Mutating a nanobody against a bacterial fructose-2,6-bisphosphatase

The starting design is a nanobody of 121 residues, and its target is a fructose-2,6-bisphosphatase from Alphaproteobacteria, or possibly one domain of it. How the nanobody sits on the target is uncertain, so none of its side chains can be assigned a dependable partner. All structures and binding effects here are predicted by computation, not measured in a laboratory.

Target sequence: MRLIYFSHPEVVIDPAVPVPDWSLTAPGRARLAPLVALGWPGDGVRIVASPERKAQETAAALGRPFVTDPETGEIDRSSTGYLPAAEHERQADLLFAHPQDSANGWERAVDAQARMVAALARHGAGGDLLFVGHGAVGTLLWCHVSGRPIARAEDQPRGGCVWMAEGDQGGWRPLHPWRPVEALD

Starting design: QVQLQESGGGLVQPGGSLRLSCAASGFTFSDNDMYWVRQAPEKGLEWVSTIDAGGNTTIYKESVKGRFTVSRDNAKNTLYLQMNSLKPEDAAQYYCATNAQVGNVPSPIYRGQGTQVTVSS

A model of the two together, with the target as the first chain:
Amino acid sequence: MRLIYFSHPEVVIDPAVPVPDWSLTAPGRARLAPLVALGWPGDGVRIVASPERKAQETAAALGRPFVTDPETGEIDRSSTGYLPAAEHERQADLLFAHPQDSANGWERAVDAQARMVAALARHGAGGDLLFVGHGAVGTLLWCHVSGRPIARAEDQPRGGCVWMAEGDQGGWRPLHPWRPVEALD
Amino acid sequence: QVQLQESGGGLVQPGGSLRLSCAASGFTFSDNDMYWVRQAPEKGLEWVSTIDAGGNTTIYKESVKGRFTVSRDNAKNTLYLQMNSLKPEDAAQYYCATNAQVGNVPSPIYRGQGTQVTVSS
């Protein structure tokens, strides 16, 4: 079976709004167009979306039925809330560099990876699967299915990217790492 | 009910230009995003460009960016693709497409019959 992970595109950053409630920008939404135009991910692929608004908007824009799994949200960073871009990048570096530690109360990378692996186990027996979610937890799942250590080097270059693997619970074989939607064949 | 009819294809030399048109009917054109897709003889369908319902946001496949321009005339229910600096790799059957909503149920992708673009020296 195919396993596909799609991270949401760019969001409107609003410090006055809780991070899980941020919406896609108009340019970010427009980046879904290649997928929509081709009917991606295709008939028969089950879609599981993160509960966060940006992932819900991303999944809805694909125009296909999907279900929500509340355990597939991004790294819980409610301890800091909004951080300016440079500060956020430093925290993300710490998250990936020290996966068994919490920096400033953020969810540990190993805990987030574990809940994503559990989500894969819950949904992975039913045929081809697409997760719609986020960069950090998507990278953590990628590290698991590809057999790579958790590392920031595996992170997506930007939002709106896809990675793929094939296999089942007995083993996953990576097909390609993160690619922007504009680079899919 | 949804009908899309492409036109404007033809034979051009490398570096040449063509303007494709797509006449739309059977749905509210001005409420729907429109797409151009293409299919080369030995390849699957490939997305080329998108324009939103209002014509305010356009996006392009990287290999055509700067050479192709998508536009629409909502008063005439017509989608356009201006193709400049054509390369042999652009040769394909070109289709306009939409995911037009009918009611509150997700719609399939609708495509027309296509128009052939041939690029040869």
């Amino acid at each position: 079976m195919r396993l596909i992970y799609f991270s949401h595109p760019e969001v409107v950053i609003d410090p006055a709004v809780p991070v899980p409630d941020w919406s896609l920008t108009a340019p970010g939404r427009a980046r879904l167009a290649p997928l929509v135009a081709l009917g991606w991910p295709g008939d028969g692929v089950r879609i599981v979306a993160s509960p966060e608004r940006k992932a819900q908007e991303t999944a809805a824009a694909l125009g296909r039925p999907f279900v929500t799994d509340p355990e597939t949200g991004e790294i819980d960073r409610s301890s800091t809330g909004y951080l300016p871009a440079a500060e956020h990048e430093r925290q993300a570096d710490l998250l990936f560099a020290h996966p068994q530690d919490s920096a400033n109360g953020w969810e540990r990378a190993v805990d987030a990876q574990a809940r994503m692996v559990a989500a894969l186990a819950r949904h992975g027996a039913g045929g081809d699967l697409l997760f719609v979610g986020h960069g950090a937890v998507g990278t953590l799942l990628w590290c698991h299915v590809s057999g790579r250590p958790i590392a920031r080097a595996e992170d997506q270059p930007r939002g709106g990217c896809v990675w793929m693997a094939e296999g089942d619970q007995g083993g996953w074989r990576p097909l390609h790492p993160w690619r922007p939607v504009e680079a899919l064949d | 009910q949804v009908q899309l009819q492409e036109s404007g294809g033809g034979l051009v030399q490398p570096g040449g230009s063509l303007r494709l048109s797509c006449a739309a009917s059977g749905f509210t054109f001005s409420d729907n995003d429109m797409y151009w897709v293409r299919q080369a003889p030995e390849k699957g369908l490939e997305w080329v460009s998108t324009i939103d319902a209002g014509g305010n946001t356009t996006i392009y496949k990287e290999s055509v960016k700067g050479r192709f321009t998508v536009s629409r005339d909502n008063a005439k229910n017509t989608l356009y693709l201006q193709m400049n600096s054509l390369k042999p790799e652009d040769a394909a059957q070109y289709y306009c497409a939409t995911n037009a909503q009918v009611g509150n149920v997700p719609s399939p992708i609708y495509r027309g019959q296509g128009t052939q673009v041939t690029v040869s020296s």

Residues are numbered sequentially along each chain, not by an antibody scheme. Mutations are always in the binder, and each variant is compared with the current lead, initially the starting design.

S107→V replaces a small hydroxyl-bearing residue in CDR3, which has no established partner, with a branched hydrophobic one. This variant is predicted to be a weaker binder than the current lead and is dropped. Its placement is uncertain too, so contacts cannot explain the difference.

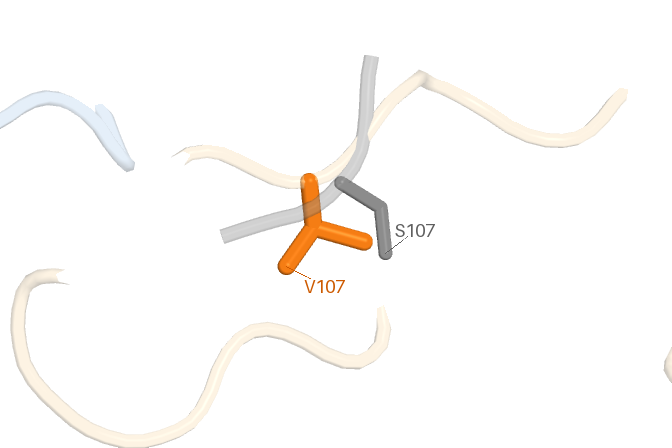
S107→V, with no target residue near enough to draw; close-ups show the old side chain in gray, the new one in orange and target residues in blue. Only one of the repeated predictions is pictured each time, with dashes for its possible hydrogen bonds; the discussion ignores those that don't recur across predictions.

T50→W exchanges a compact CDR2 threonine, also without known contacts, for the largest aromatic side chain. The mutation hurts predicted binding. Tryptophan can bury a broad surface where there is room for it, but no reliable binding arrangement emerges here.

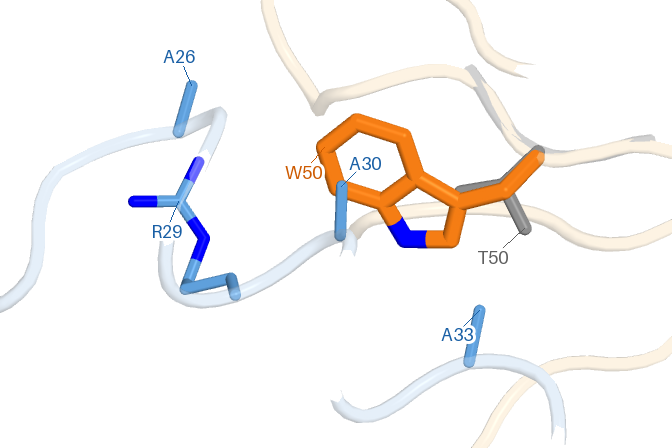
T50→W near target A26, R29, A30 and A33, with the old binder overlaid on the new pose.

P106→S swaps a rigid CDR3 proline, whose partners are unknown, for a more flexible, polar serine. In modelled binding, the variant underperforms the current lead. Proline may help restrain the loop, although with neither design firmly placed this is only a guess.

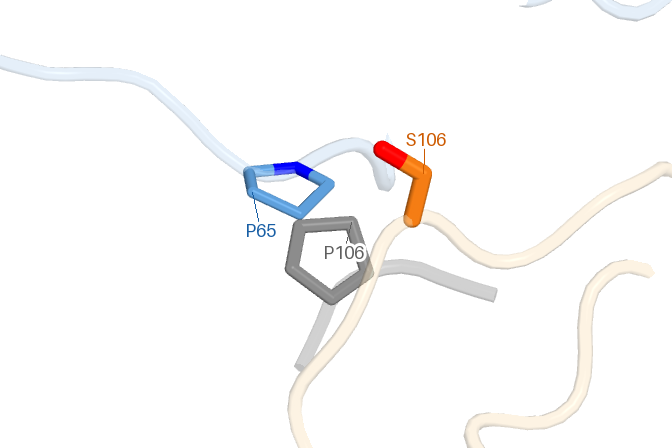
P106→S near target P65, with the old binder overlaid on the new pose.

I109→F keeps a CDR3 position hydrophobic but trades its branched chain, with no assignable contacts, for a flat ring. The computed verdict is a loss. The larger side chain leaves the nanobody's position unresolved.

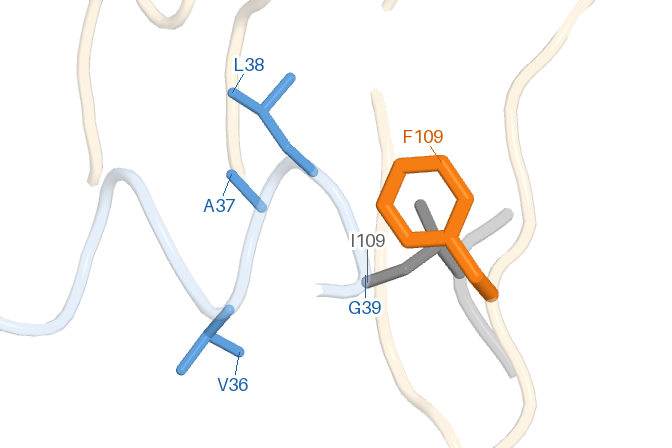
I109→F beside target V36, A37, L38 and G39.

N99→M replaces a short CDR3 amide, whose contacts are likewise undefined, with a long, flexible, nonpolar chain. In the prediction, this mutant looks like a step backward. There is no trustworthy interface from which to read a cause.

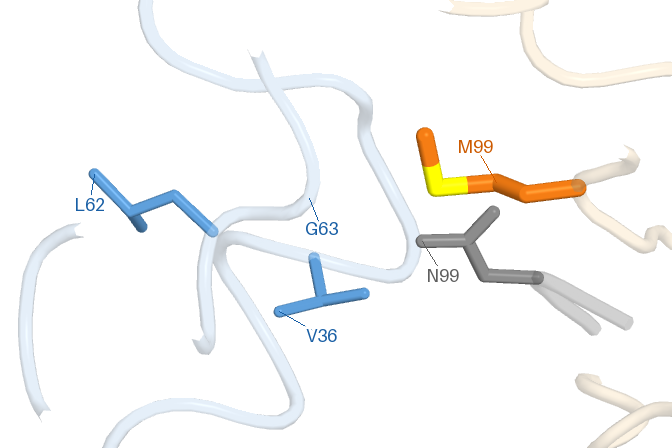
N99→M beside target V36, L62 and G63.

N99→P changes the same asparagine to proline, which restricts the backbone and removes its amide hydrogen. Built from the current lead, this variant is expected to be the weaker binder. Its placement stays uncertain, and the reason for the loss is unclear.

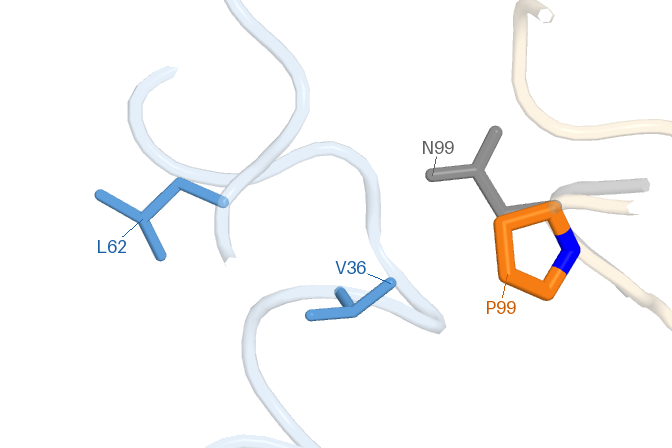
N99→P beside target V36 and L62.

I59→Y + I109→T replaces two isoleucines without established partners, putting a phenol ring in CDR2 and a small polar side chain in CDR3. Together they hurt computed binding, so the starting design remains the current lead. No dependable pose appears, and the loss cannot be assigned to either mutation alone.

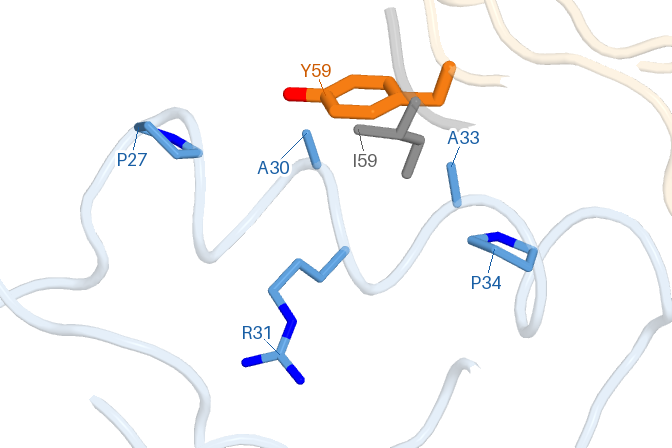
I59→Y near target P27, A30, R31, A33 and P34.

Y35→F + P108→R removes a hydroxyl from a CDR1 ring and replaces a CDR3 proline with a long, positively charged arginine. Neither old residue has defined contacts. The variant's predicted binding far outperforms the current lead, and both mutations are carried forward.

The nanobody now has a credible position, with its F35 resting against V36 and A37 on a target helix, while its R108 finds no consistent partner. Phenylalanine plausibly suits this nonpolar patch because it has no hydroxyl to bury. Losing proline could also let CDR3 take a different shape, however, so neither mutation can claim the gain alone.

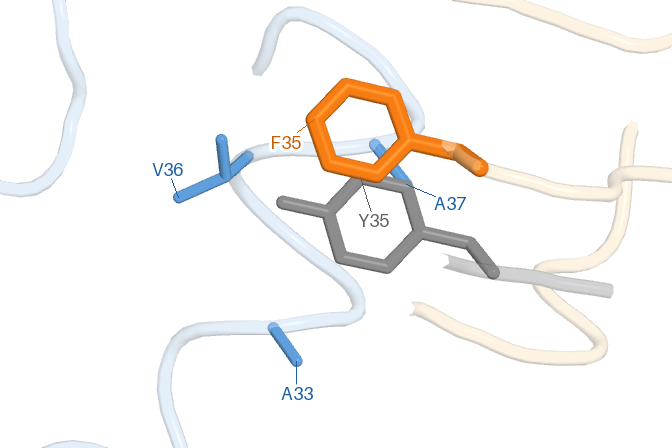
Y35→F beside target A33, V36 and A37.

N99→L removes an asparagine that, in the current lead, hydrogen bonds to the backbone of target G63. Leucine is similar in size but nonpolar. The computed verdict is a gain, and the mutation is kept.

L99 lies against target G63 and R64, and the backbone of binder S107 gains a hydrogen bond to R64. A hydrogen bond at an interface often earns little, because both partners must first give up water, so a close nonpolar fit may be worth more here. Methionine is also nonpolar and did not help, but it has a different shape and was tried in a design without a settled pose.

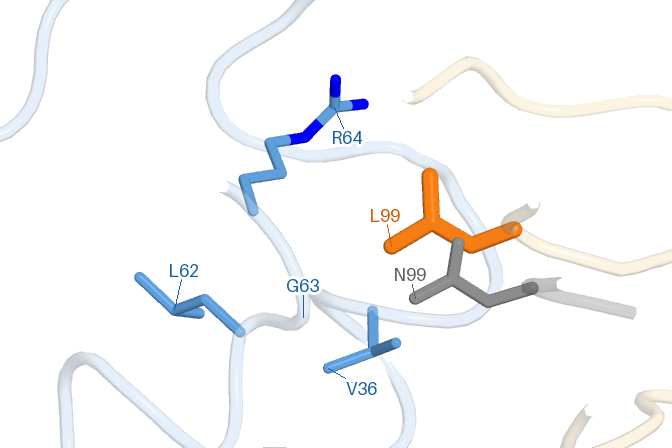
N99→L among target V36, L62, G63 and R64.

F35→I + L99→Y replaces the ring touching target V36 and A37 with a branched chain, and the leucine touching target G63 and R64 with a bulky phenol. This mutant looks like a large step backward in the prediction, and the nanobody can no longer be placed reliably. Isoleucine may cover the helix poorly, or tyrosine may crowd the target loop, but the pair does not separate these possibilities.

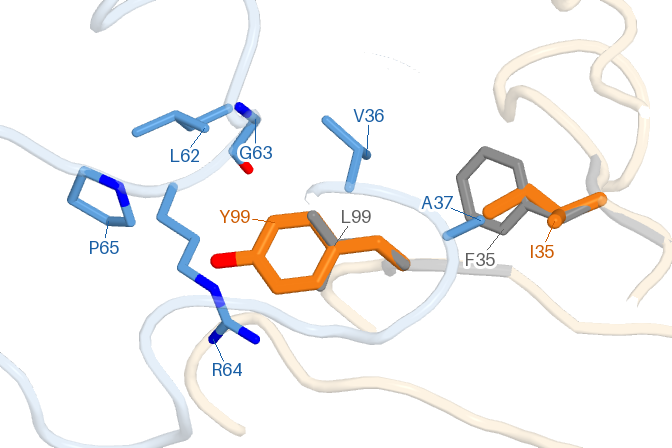
F35→I + L99→Y overlaid on the earlier design's pose, with target V36, A37, L62, G63, R64 and P65.

L99→H puts a polar imidazole ring in place of the leucine that meets target G63 and R64. Against the current lead, it is predicted to be the weaker binder, so leucine stays.

H99 touches target V36 and hydrogen bonds to its backbone. Binder I109 gains contact with target L38, while the bond from the binder's S107 backbone to target R64 disappears. The new interactions apparently do not repay the loosened hold on the G63 and R64 loop.

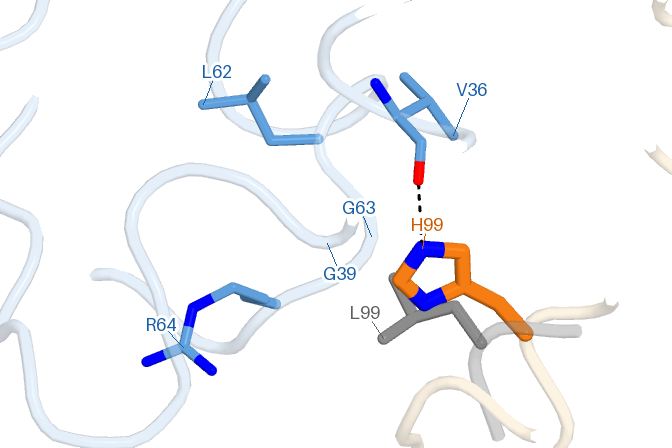
L99→H among target V36, G39, L62, G63 and R64.

I109→T changes an isoleucine that only grazes target V36, A37, G39 and D43. Threonine keeps the branching but is smaller and carries a hydroxyl. The mutation helps predicted binding and joins the current lead.

T109 sits against target G39, hydrogen bonds to target R64, and uses its backbone to bond with target D43. Next door, binder R108 now lies against D43 and forms a salt bridge with it. In exchange, binder I59 loses contact with target A30 and A33, and binder S107 loses its backbone bond to R64. A small polar residue probably suits these charged surroundings and lets CDR3 settle closer. The same mutation was part of a losing pair with I59→Y, so its value may depend on its companion or on an interface already being in place.

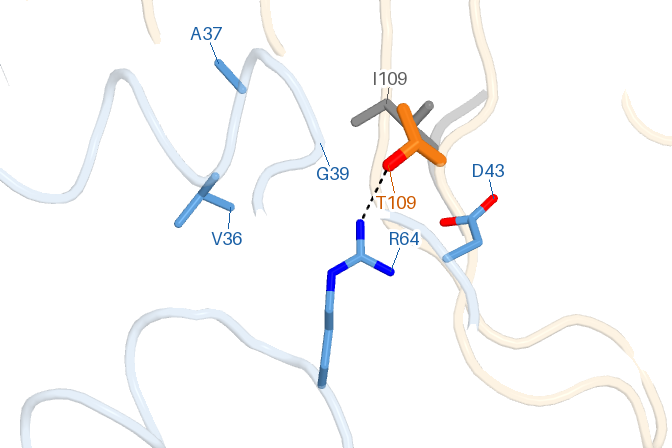
I109→T among target V36, A37, G39, D43 and R64.

L99→N restores the original asparagine in this newer setting, removing the leucine that rests on target G63 and R64. The variant's modelled binding underperforms the current lead.

N99 now hydrogen bonds to the backbone of target V36, and binder I59 regains contact with target A33. Leucine has thus outranked asparagine in two backgrounds, which supports the inference that nonpolar contact with the target loop matters more here than a backbone hydrogen bond.

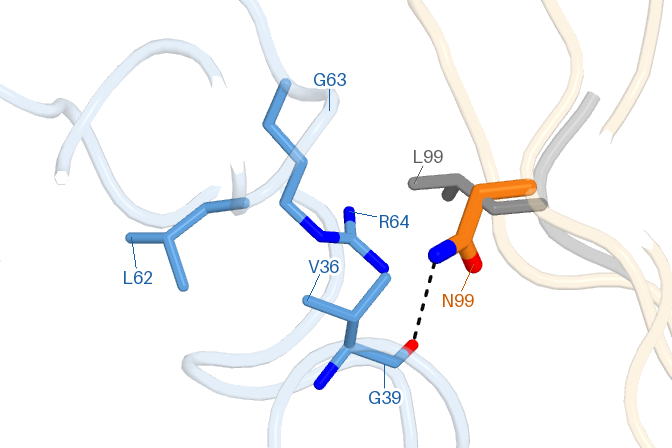
L99→N among target V36, G39, L62, G63 and R64.

S107→V is now made on a design in which the serine just brushes target G63 and R64. The computed verdict is a gain, and the valine is carried forward.

V107 nestles against target R64 and P65. The proline ring and the hydrocarbon stem of arginine both offer surfaces that valine's methyl groups can cover. This mutation was unfavorable in the starting design, which suggests that it pays only once the loop is held beside those partners.

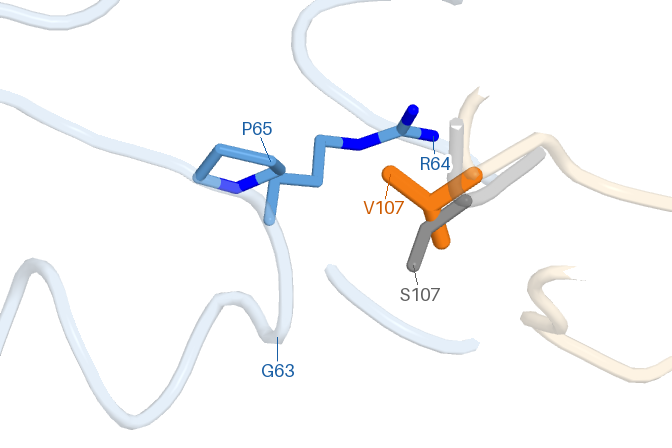
S107→V beside target G63, R64 and P65.

T109→P replaces the threonine that touches target G39 and hydrogen bonds to target D43 and R64. In the prediction, this mutant looks like a major step backward, with no reliable placement left. Proline has neither a hydroxyl nor a backbone amide hydrogen, so it could disrupt those bonds while also forcing the loop into another shape. Threonine stays.

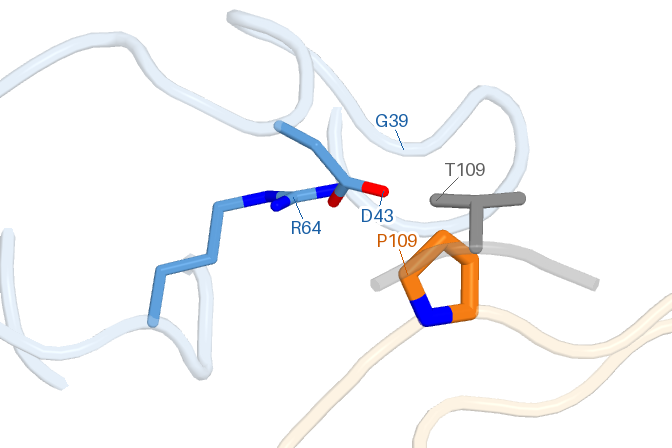
T109→P beside target G39, D43 and R64.

R108→M keeps a long, flexible side chain but removes the positive charge that pairs with target D43. The variant is predicted to be a far weaker binder than the current lead and is set aside.

M108 makes no lasting contact with the target. Binder V107 also slips off target R64, and binder T109 off target G39. The salt bridge therefore seems to anchor this whole stretch of CDR3, a job that side-chain length alone cannot do.

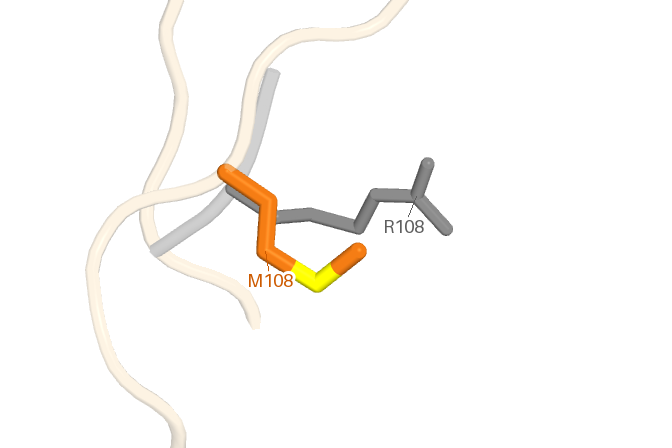
R108→M, with the old binder overlaid on the new pose and no target residue near enough to draw.

The best design overall carries Y35→F + N99→L + S107→V + P108→R + I109→T. Its predicted binding is far better than that of the starting design, and its interface is modelled with confidence.

Final design: QVQLQESGGGLVQPGGSLRLSCAASGFTFSDNDMFWVRQAPEKGLEWVSTIDAGGNTTIYKESVKGRFTVSRDNAKNTLYLQMNSLKPEDAAQYYCATLAQVGNVPVRTYRGQGTQVTVSS

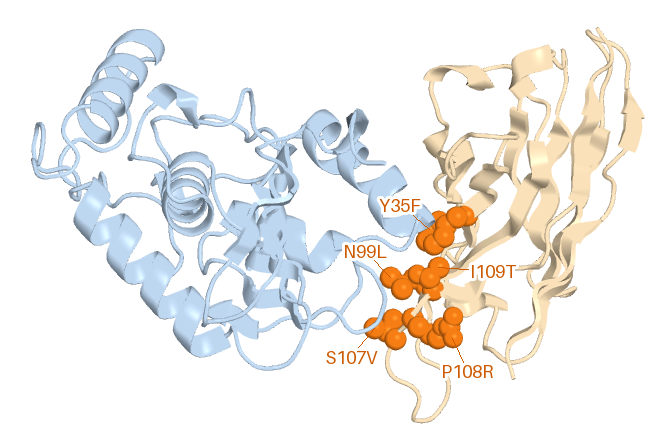
The final complex, with the target in pale blue, the binder in pale orange and the side chains that differ from the start as orange spheres.

The predictions favor a binder that covers the target's nonpolar helical patch with hydrophobic side chains. Binder F35 meets target V36 and A37, supported by framework residues that were never varied: binder V37 against target A37 and L38, binder L45 against target L38, and binder W47 against target A33, P34 and A37.

On the neighboring target loops, they favor mixed chemistry from CDR3. Moderately sized, branched nonpolar residues suit binder positions 99 and 107, with leucine against target G63 and R64 and valine against target R64 and P65. Binder position 108 calls for a positive charge, here arginine, to pair with target D43. Position 109 calls for a small polar residue such as threonine, which fits against target G39 and hydrogen bonds to target R64 while its backbone engages target D43.

The predictions argue against asparagine or histidine at binder position 99, proline at 109, loss of the charge at 108, and the combination of isoleucine at 35 with tyrosine at 99. They reward added hydrophobic surface only where a settled pose gives it something to rest against.